# Designing a minibinder against a bacterial acyl-CoA thioesterase

The binder covers a stretch of β-sheet on a bacterial acyl-CoA thioesterase, where aromatic and aliphatic side chains lie among charged and polar ones. This 88-residue minibinder meets the sheet with its first two helices and the loop between them.

Target sequence: MVIKTSRVFPSDTNNHNTLFGGRLMTYIDDTASISASRHCRTGIVTASTDSVDFLQPIKNDHSVCLESYVASTGRSSMEIFVKVIAENLKNGERYLAATSFFTFVAIDDNGKT

Starting binder: NRRRRDARLRRLLRHMMVIAIPMEKSGEPVRRAMRELAEKRGRELKSEVKGNPILVRILELVMRLIAEDTTPAEKKRLVAEILRLLAQ

Predicted structure:
């Protein structure tokens, strides 16, 4: 399990003070890639984003906590689940903001799978 | 075709099983939100697995796995049986 916690800054939000989906995807991929790297201890590449559920917006003044888990493994492939929890920093309310499944593939030093 | 469709359905059912672990580690209200997501997925899959008895059985076991009143011992048995059926 890998945990990444980050604060949402205004520069990462749109006109409605909501974290840009592209920025959130970067957080998700970064967190998931660490789980994949720890599993295989080699270089990795993202092979696919298998599903992403955006459940609720993540606002400015919230924190985001991403937790990633190795869901399954193949010979050179890994499927990673990511849970995205937002927290309202003013009152401590937490909610599920997104879930995601990613597939990574292990590569050698030459970029070969 | 049917083989490709069944492979996709098996993957989606496995995703529902995998969600159960982080769901159990979560506190409320996150746990409830994750259960609701899994239940919605299960309802959406019900018609799609129709006609394949193995997939119907896997879905039934997954829905039992995510239920609030399922004990830890039952969850372990359910996971083992789901994995056995997914390997078929």
């Amino acid at each position: 399990m890998v945990i990444k916690t980050s604060r949402v800054f205004p520069s990462d939000t749109n006109n409605h003070n909501t974290l840009f989906g592209g920025r959130l995807m970067t957080y998700i991929d970064d967190t998931a890639s660490i789980s994949a790297s720890r599993h295989c201890r080699t270089g990795i590449v993202t092979a696919s984003t298998d599903s992403v559920d955006f459940l609720q917006p993540i606002k400015n003044d919230h924190s985001v906590c991403l937790e990633s888990y190795v869901a399954s493994t193949g010979r050179s492939s890994m499927e990673i689940f990511v849970k995205v929890i937002a927290e309202n920093l003013k009152n401590g309310e937490r909610y599920l903001a997104a879930t995601s499944f990613f597939t990574f593939v292990a590569i050698d030093d030459n970029g070969k799978t | 075709n049917r083989r490709r469709r069944d492979a996709r359905l098996r993957r989606l059912l496995r995703h529902m099983m995998v969600i159960a672990i982080p769901m159990e580690k979560s506190g409320e209200p996150v746990r409830r939100a994750m259960r609701e997501l899994a239940e919605k997925r299960g309802r959406e899959l019900k018609s799609e697995v129709k006609g394949n008895p193995i997939l119907v059985r896997i879905l039934e076991l997954v829905m039992r796995l995510i239920a609030e009143d399922t004990t830890p011992a039952e969850k372990k048995r359910l996971v083992a049986e789901i994995l056995r059926l997914l390997a078929q």

Every structure and effect here comes from computer prediction, and none has been confirmed by experiment. Each round makes one or more swaps in the reference, meaning the best design so far, and compares the variant with it.

## Round 1: R11Q/L37I

Binder Arg11, in helix 1, grazes target Asp50, while Leu37, in helix 2, rests against target Leu55 and Thr99. What happens when one loses its charge and the other branches closer to the backbone?

Result: Predicted affinity is lower, and the variant cannot be placed reliably on the target. Either swap could be responsible.

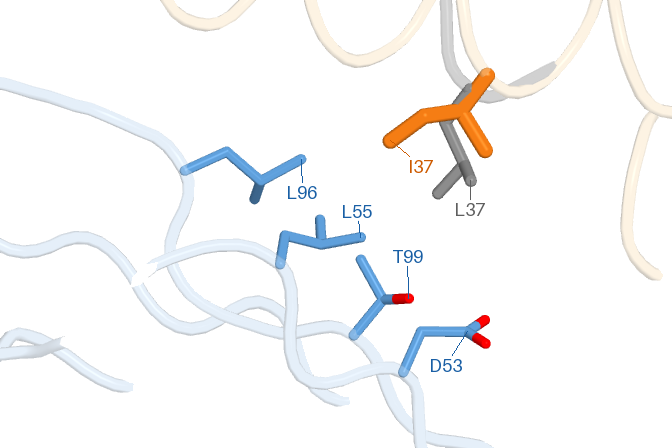
L37I near target Asp53, Leu55, Leu96 and Thr99, with the old side chain gray, the new one orange and target residues blue. Throughout, dashed lines are the polar contacts of just the one model drawn; a bond that most other predictions lack is treated as absent in the text.

## Round 2: M34E/L37Q

In helix 2, binder Met34 lies against target Phe81, Lys83 and Leu96, and Leu37 against target Leu55 and Thr99. Can an acid and an amide take their places?

Result: The pair lowers predicted affinity and leaves the binding mode uncertain. Polar groups probably lose water here without enough compensation, though the two effects cannot be separated.

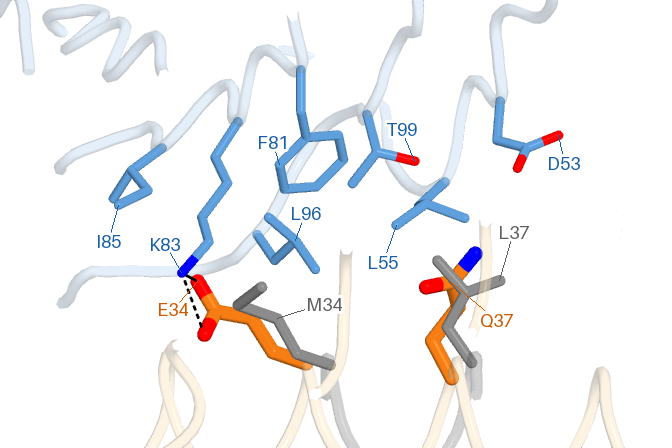
M34E/L37Q with target Leu55, Phe81, Lys83, Leu96 and Thr99.

## Round 3: R14F

Binder Arg14, in helix 1, hydrogen-bonds to target Ser72 and forms a salt bridge with target Glu79. How does an aromatic ring fare here?

Result: Predicted affinity is lower, with no dependable arrangement of the complex. Phenylalanine can make neither polar interaction, which is the likely cost.

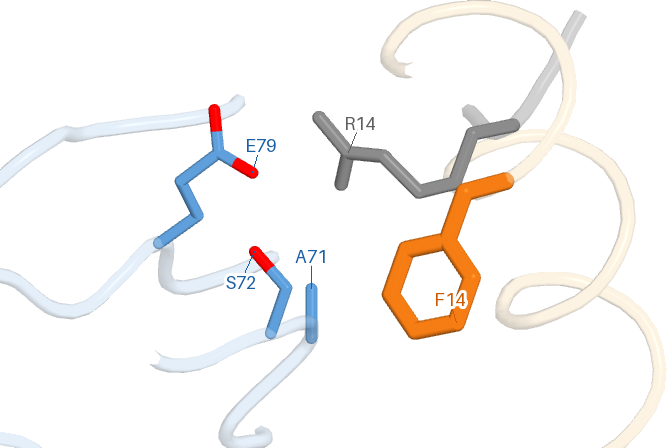
R14F beside target Ala71, Ser72 and Glu79.

## Round 4: P29M

Binder Pro29, early in helix 2, only brushes target Arg94. What does a longer, flexible side chain do?

Result: The variant has lower predicted affinity and no trustworthy placement. So faint a contact hardly explains this; proline may instead help shape the start of the helix.

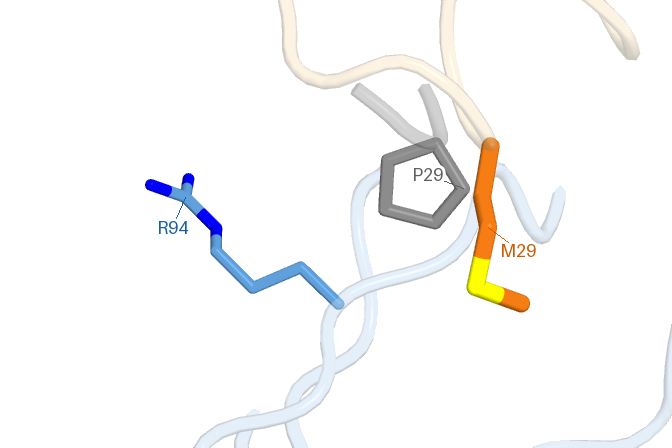
P29M near target Arg94.

## Round 5: P22I

Binder Pro22, in helix 1, sits against target Tyr69 and Phe81. How does isoleucine compare?

Result: Predicted affinity is much higher, and P22I enters the reference. Ile22 touches the same two rings, and binder Val18 now reaches target Phe81 too. Isoleucine probably covers the aromatic patch more fully, and it restores a backbone NH that may steady the helix.

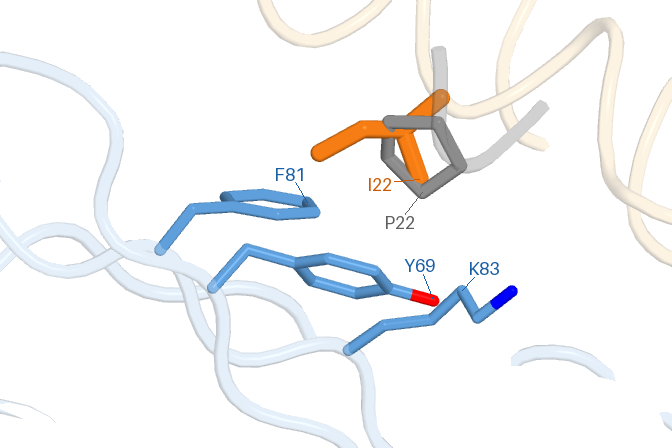
P22I with target Tyr69, Phe81 and Lys83.

## Round 6: R11M/V30E

Binder Arg11 now skims target Glu79, and Val30, in helix 2, contacts target Ile85 and Leu96. What follows from making the first nonpolar and the second acidic?

Result: Predicted affinity is about the same, so the reference stays. Met11 meets target Asp50, and Glu30 forms salt bridges with target Lys83 and Arg94 while still touching Ile85. Position 30 loses target Leu96, however, and binder Met34 loses target Lys83, so gains and losses may cancel.

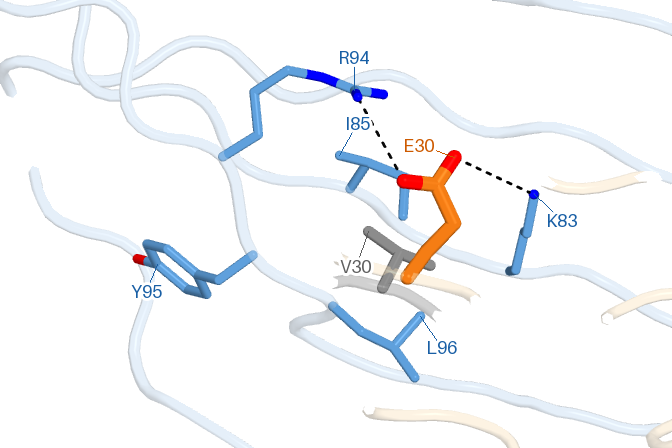
V30E among target Lys83, Ile85, Arg94, Tyr95 and Leu96.

## Round 7: M34K/R41Q

Binder Met34 contacts target Phe81, Lys83 and Leu96, and Arg41, further along helix 2, forms a salt bridge with target Asp53. How do lysine and glutamine serve in these roles?

Result: Predicted affinity is far lower, and the binder finds no convincing position. Lys34 would bring a positive charge near target Lys83, and Gln41 cannot form a salt bridge. Both could contribute.

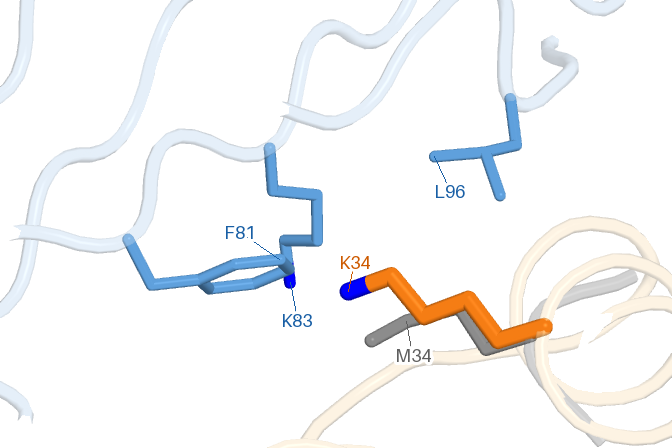
M34K, with the variant laid onto the earlier design's pose, near target Phe81, Lys83 and Leu96.

## Round 8: R11T

Binder Arg11 makes only glancing contact with target Glu79. Does a short, neutral side chain make a difference?

Result: Predicted affinity is essentially unchanged, and the swap is not kept. Thr11 is just as marginal against target Glu79, suggesting that this position needs neither length nor positive charge.

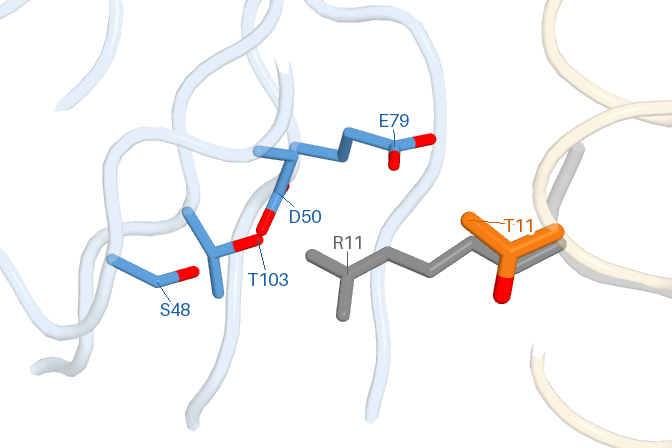
R11T near target Ser48, Asp50, Glu79 and Thr103.

## Round 9: R11W/V30L

Binder Arg11 lies at the fringe of target Glu79, and Val30 against target Ile85 and Leu96. What is the effect of bulkier hydrophobic residues at both?

Result: The variant is far lower in predicted affinity, and its placement is unreliable. Crowding is a plausible cause, but it cannot be assigned to either swap.

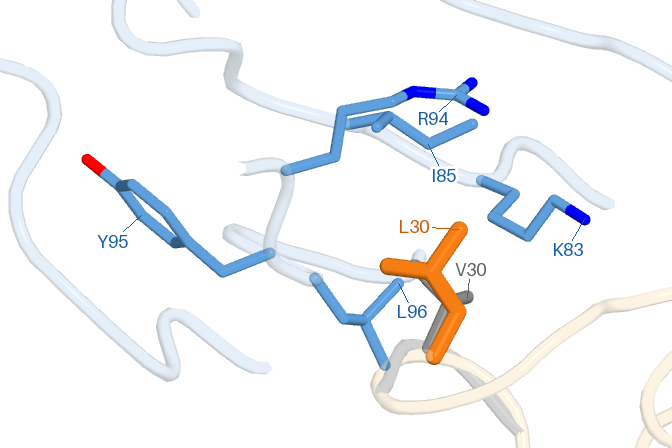
V30L with target Lys83, Ile85, Arg94, Tyr95 and Leu96.

## Round 10: R41Y

Binder Arg41 pairs with the negative charge of target Asp53. What changes with tyrosine?

Result: Predicted affinity holds about level, and the reference keeps arginine. Tyr41 hydrogen-bonds to target Asp53 and lies against it, which apparently makes up for the salt bridge.

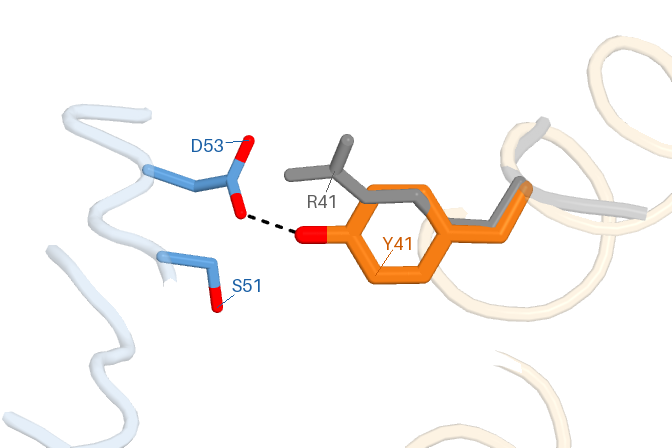
R41Y beside target Ser51 and Asp53.

## Round 11: S26D

Binder Ser26, in the loop between the two helices, hydrogen-bonds to target Lys83. How does a carboxylate compare with the hydroxyl?

Result: Predicted affinity is higher, and S26D is carried forward. Asp26 nestles against target Lys83 and forms a salt bridge with it, the likely source of the gain. Elsewhere, binder Arg11 settles against target Glu79, and binder Arg41 adds a hydrogen bond to target Ser51.

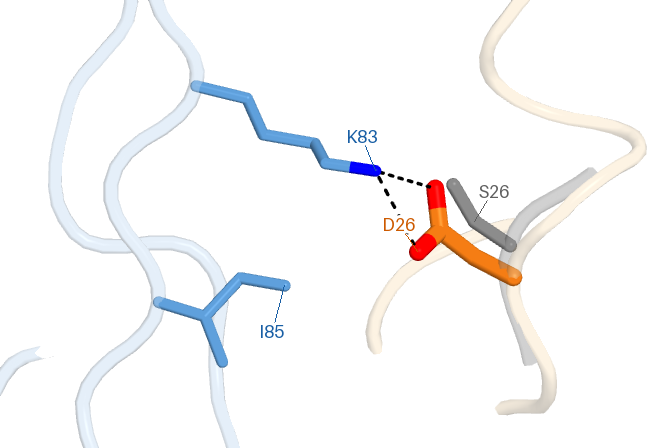
S26D with target Lys83 and Ile85.

## Round 12: R11E

Binder Arg11 now rests against target Glu79. What does reversing its charge do?

Result: The reversal gives lower predicted affinity. Glu11 sits close to target Asp50 and Glu79, so repulsion is the probable reason, especially as neutral threonine was tolerated. Binder Arg14 also loses its packing against target Ser72, and binder Arg41 its hydrogen bond to target Ser51.

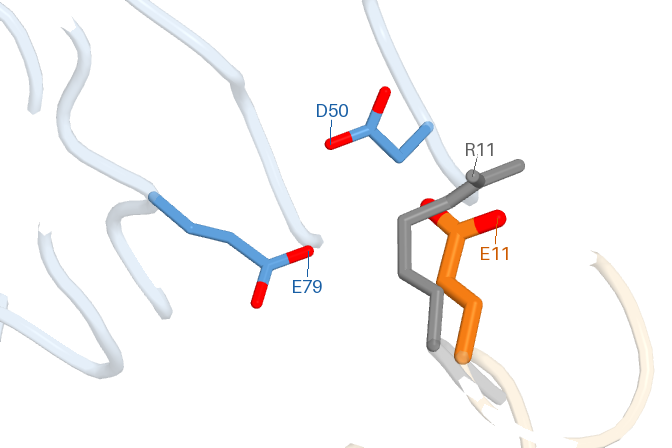
R11E near target Asp50 and Glu79.

## Round 13: I19F

Binder Ile19, in helix 1, lies against target Phe81 and Phe101. How does a third ring fare beside these two?

Result: Predicted affinity is lower. Phe19 keeps target Phe81 but trades Phe101 for Thr99. Binder Val18 loses target Phe81, Leu37 moves from target Thr99 to Leu55, Arg41 loses target Ser51, and His15 gains target Asp50. These scattered changes suggest that the larger ring nudges both helices out of their fit.

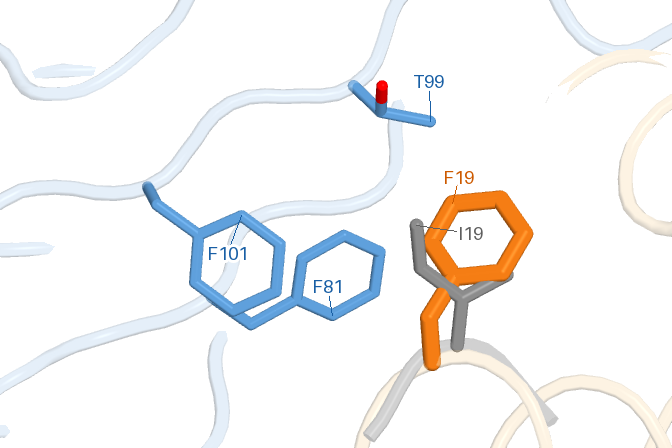
I19F with target Phe81, Thr99 and Phe101.

## Round 14: L37A

Binder Leu37 contacts target Asp53 and Thr99 in the current reference. What happens when it shrinks to a methyl group?

Result: Trimming it leaves predicted affinity lower. Ala37 has no lasting contact with the target, probably because it is too short, and binder Arg14 again loses its packing against target Ser72.

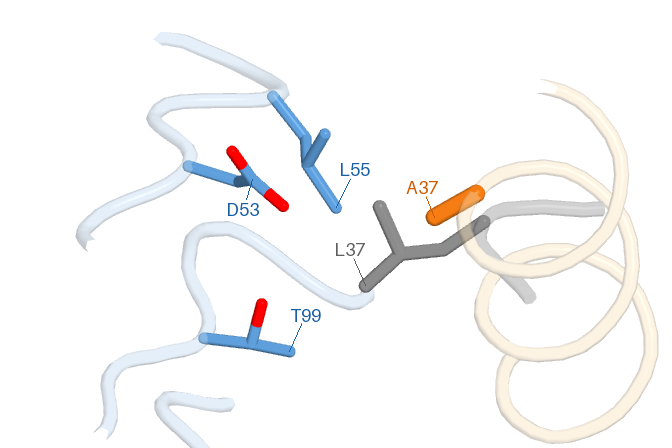
L37A near target Asp53, Leu55 and Thr99.

## Round 15: D26Y

Binder Asp26 touches target Lys83 and forms a salt bridge with it. Can tyrosine stand in for the acid?

Result: Predicted affinity is much lower, and no credible complex emerges. The swap removes the charge pair, and since small, neutral serine did allow a well-defined complex, the ring's bulk may add to the cost.

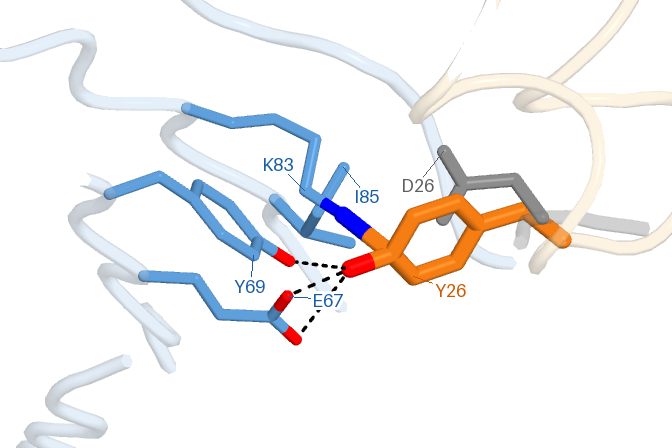
D26Y among target Glu67, Tyr69, Lys83 and Ile85.

## Round 16: E48R/L83N

Binder Glu48, in helix 2, and binder Leu83, in helix 4, have no persistent contact with the target. What comes of reversing one's charge and making the other polar?

Result: Predicted affinity is higher, and both swaps join the reference. Neither new residue makes steady contact with the target, so the contacts do not explain the gain. An effect on the binder's own fold is possible, but neither swap can be credited alone.

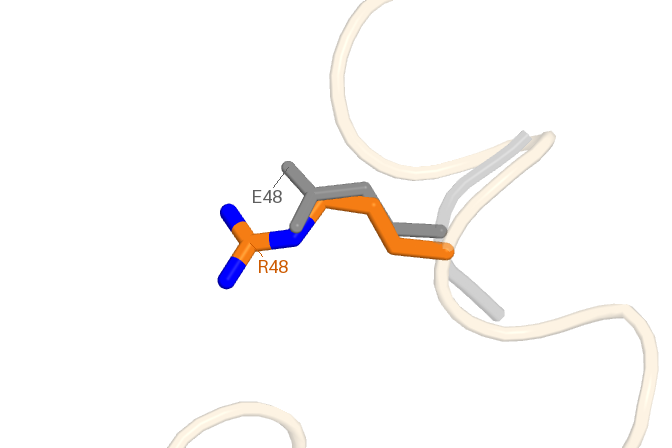
E48R, with no target residue close enough to be drawn.

## Round 17: M34R

Binder Met34 still lies against target Phe81, Lys83 and Leu96. How does arginine, also long and flexible, behave here?

Result: This single swap makes predicted affinity far lower and leaves the binder's position in doubt. All three charged replacements for Met34, two of them paired with other swaps, have fared poorly, which suggests that this largely hydrophobic spot favors an uncharged side chain.

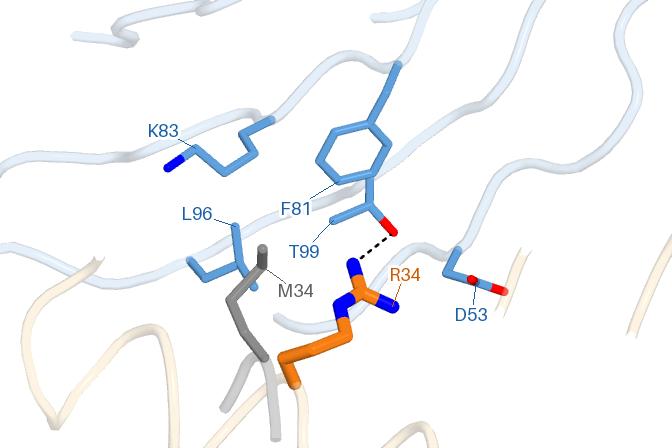
M34R with target Asp53, Phe81, Lys83, Leu96 and Thr99.

## Round 18: L37V

Binder Leu37 leans on target Asp53 and Thr99. What does valine, one carbon smaller, do?

Result: There is little change in predicted affinity, and leucine stays. Val37 contacts target Leu55 instead, so it seems large enough to reach the sheet where alanine was not. This also cautions against blaming round 1 on isoleucine's branching, which valine shares.

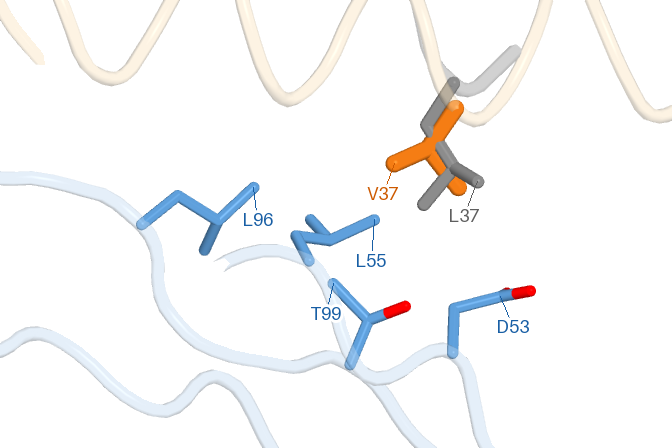
L37V near target Asp53, Leu55, Leu96 and Thr99.

## Round 19: D26N/R41I

Binder Asp26 forms a salt bridge with target Lys83, while binder Arg41 forms one with target Asp53 and hydrogen-bonds to Ser51. What happens when both become neutral?

Result: Predicted affinity ends up much lower. Asn26 manages a hydrogen bond to target Lys83, but Ile41 has no stable target contact. Losing both salt bridges is the likely cause, though each swap's share is unknown.

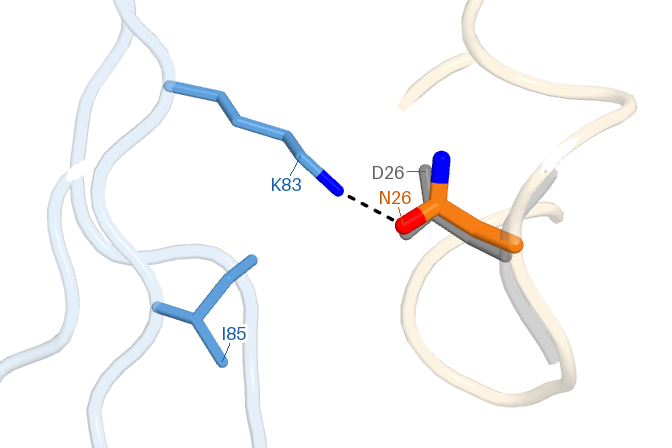
D26N beside target Lys83 and Ile85.

## The best design

The best design is the reference from round 16, carrying P22I/S26D/E48R/L83N. Its interface is modelled with confidence, and its predicted affinity is much higher than that of the starting binder.

Final binder: NRRRRDARLRRLLRHMMVIAIIMEKDGEPVRRAMRELAEKRGRELKSRVKGNPILVRILELVMRLIAEDTTPAEKKRLVAEINRLLAQ

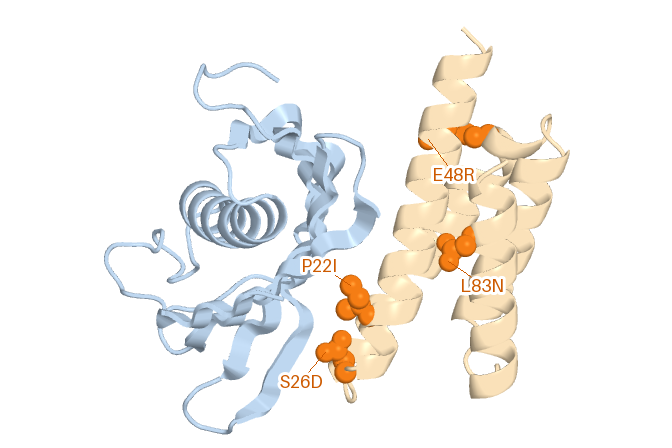
The whole final complex, with the target pale blue, the binder pale orange and side chains that differ from the start as orange spheres.

## What this target wants

The predictions favor well-fitted aliphatic side chains over the target's hydrophobic center. Binder Val18, Ile19 and Ile22 together cover target Tyr69, Ala71, Phe81 and Phe101, with isoleucine at 22 giving the largest predicted gain. From helix 2, Val30, Ala33 and Met34 cover target Ile85, Tyr95, Leu96 and Phe81. Binder position 37 does about equally well with leucine or valine.

Around that center, the predictions favor complementary polar groups. Binder Arg14 and His15 engage target Glu79, and an aspartate at binder position 26 pairs with target Lys83. Target Asp53 suits a long hydrogen-bond donor at binder position 41, either arginine or tyrosine.

The predictions argue against charge at binder position 34, an acid at 11, alanine at 37, methionine in place of Pro29, and aromatic rings at 14, 19 or 26.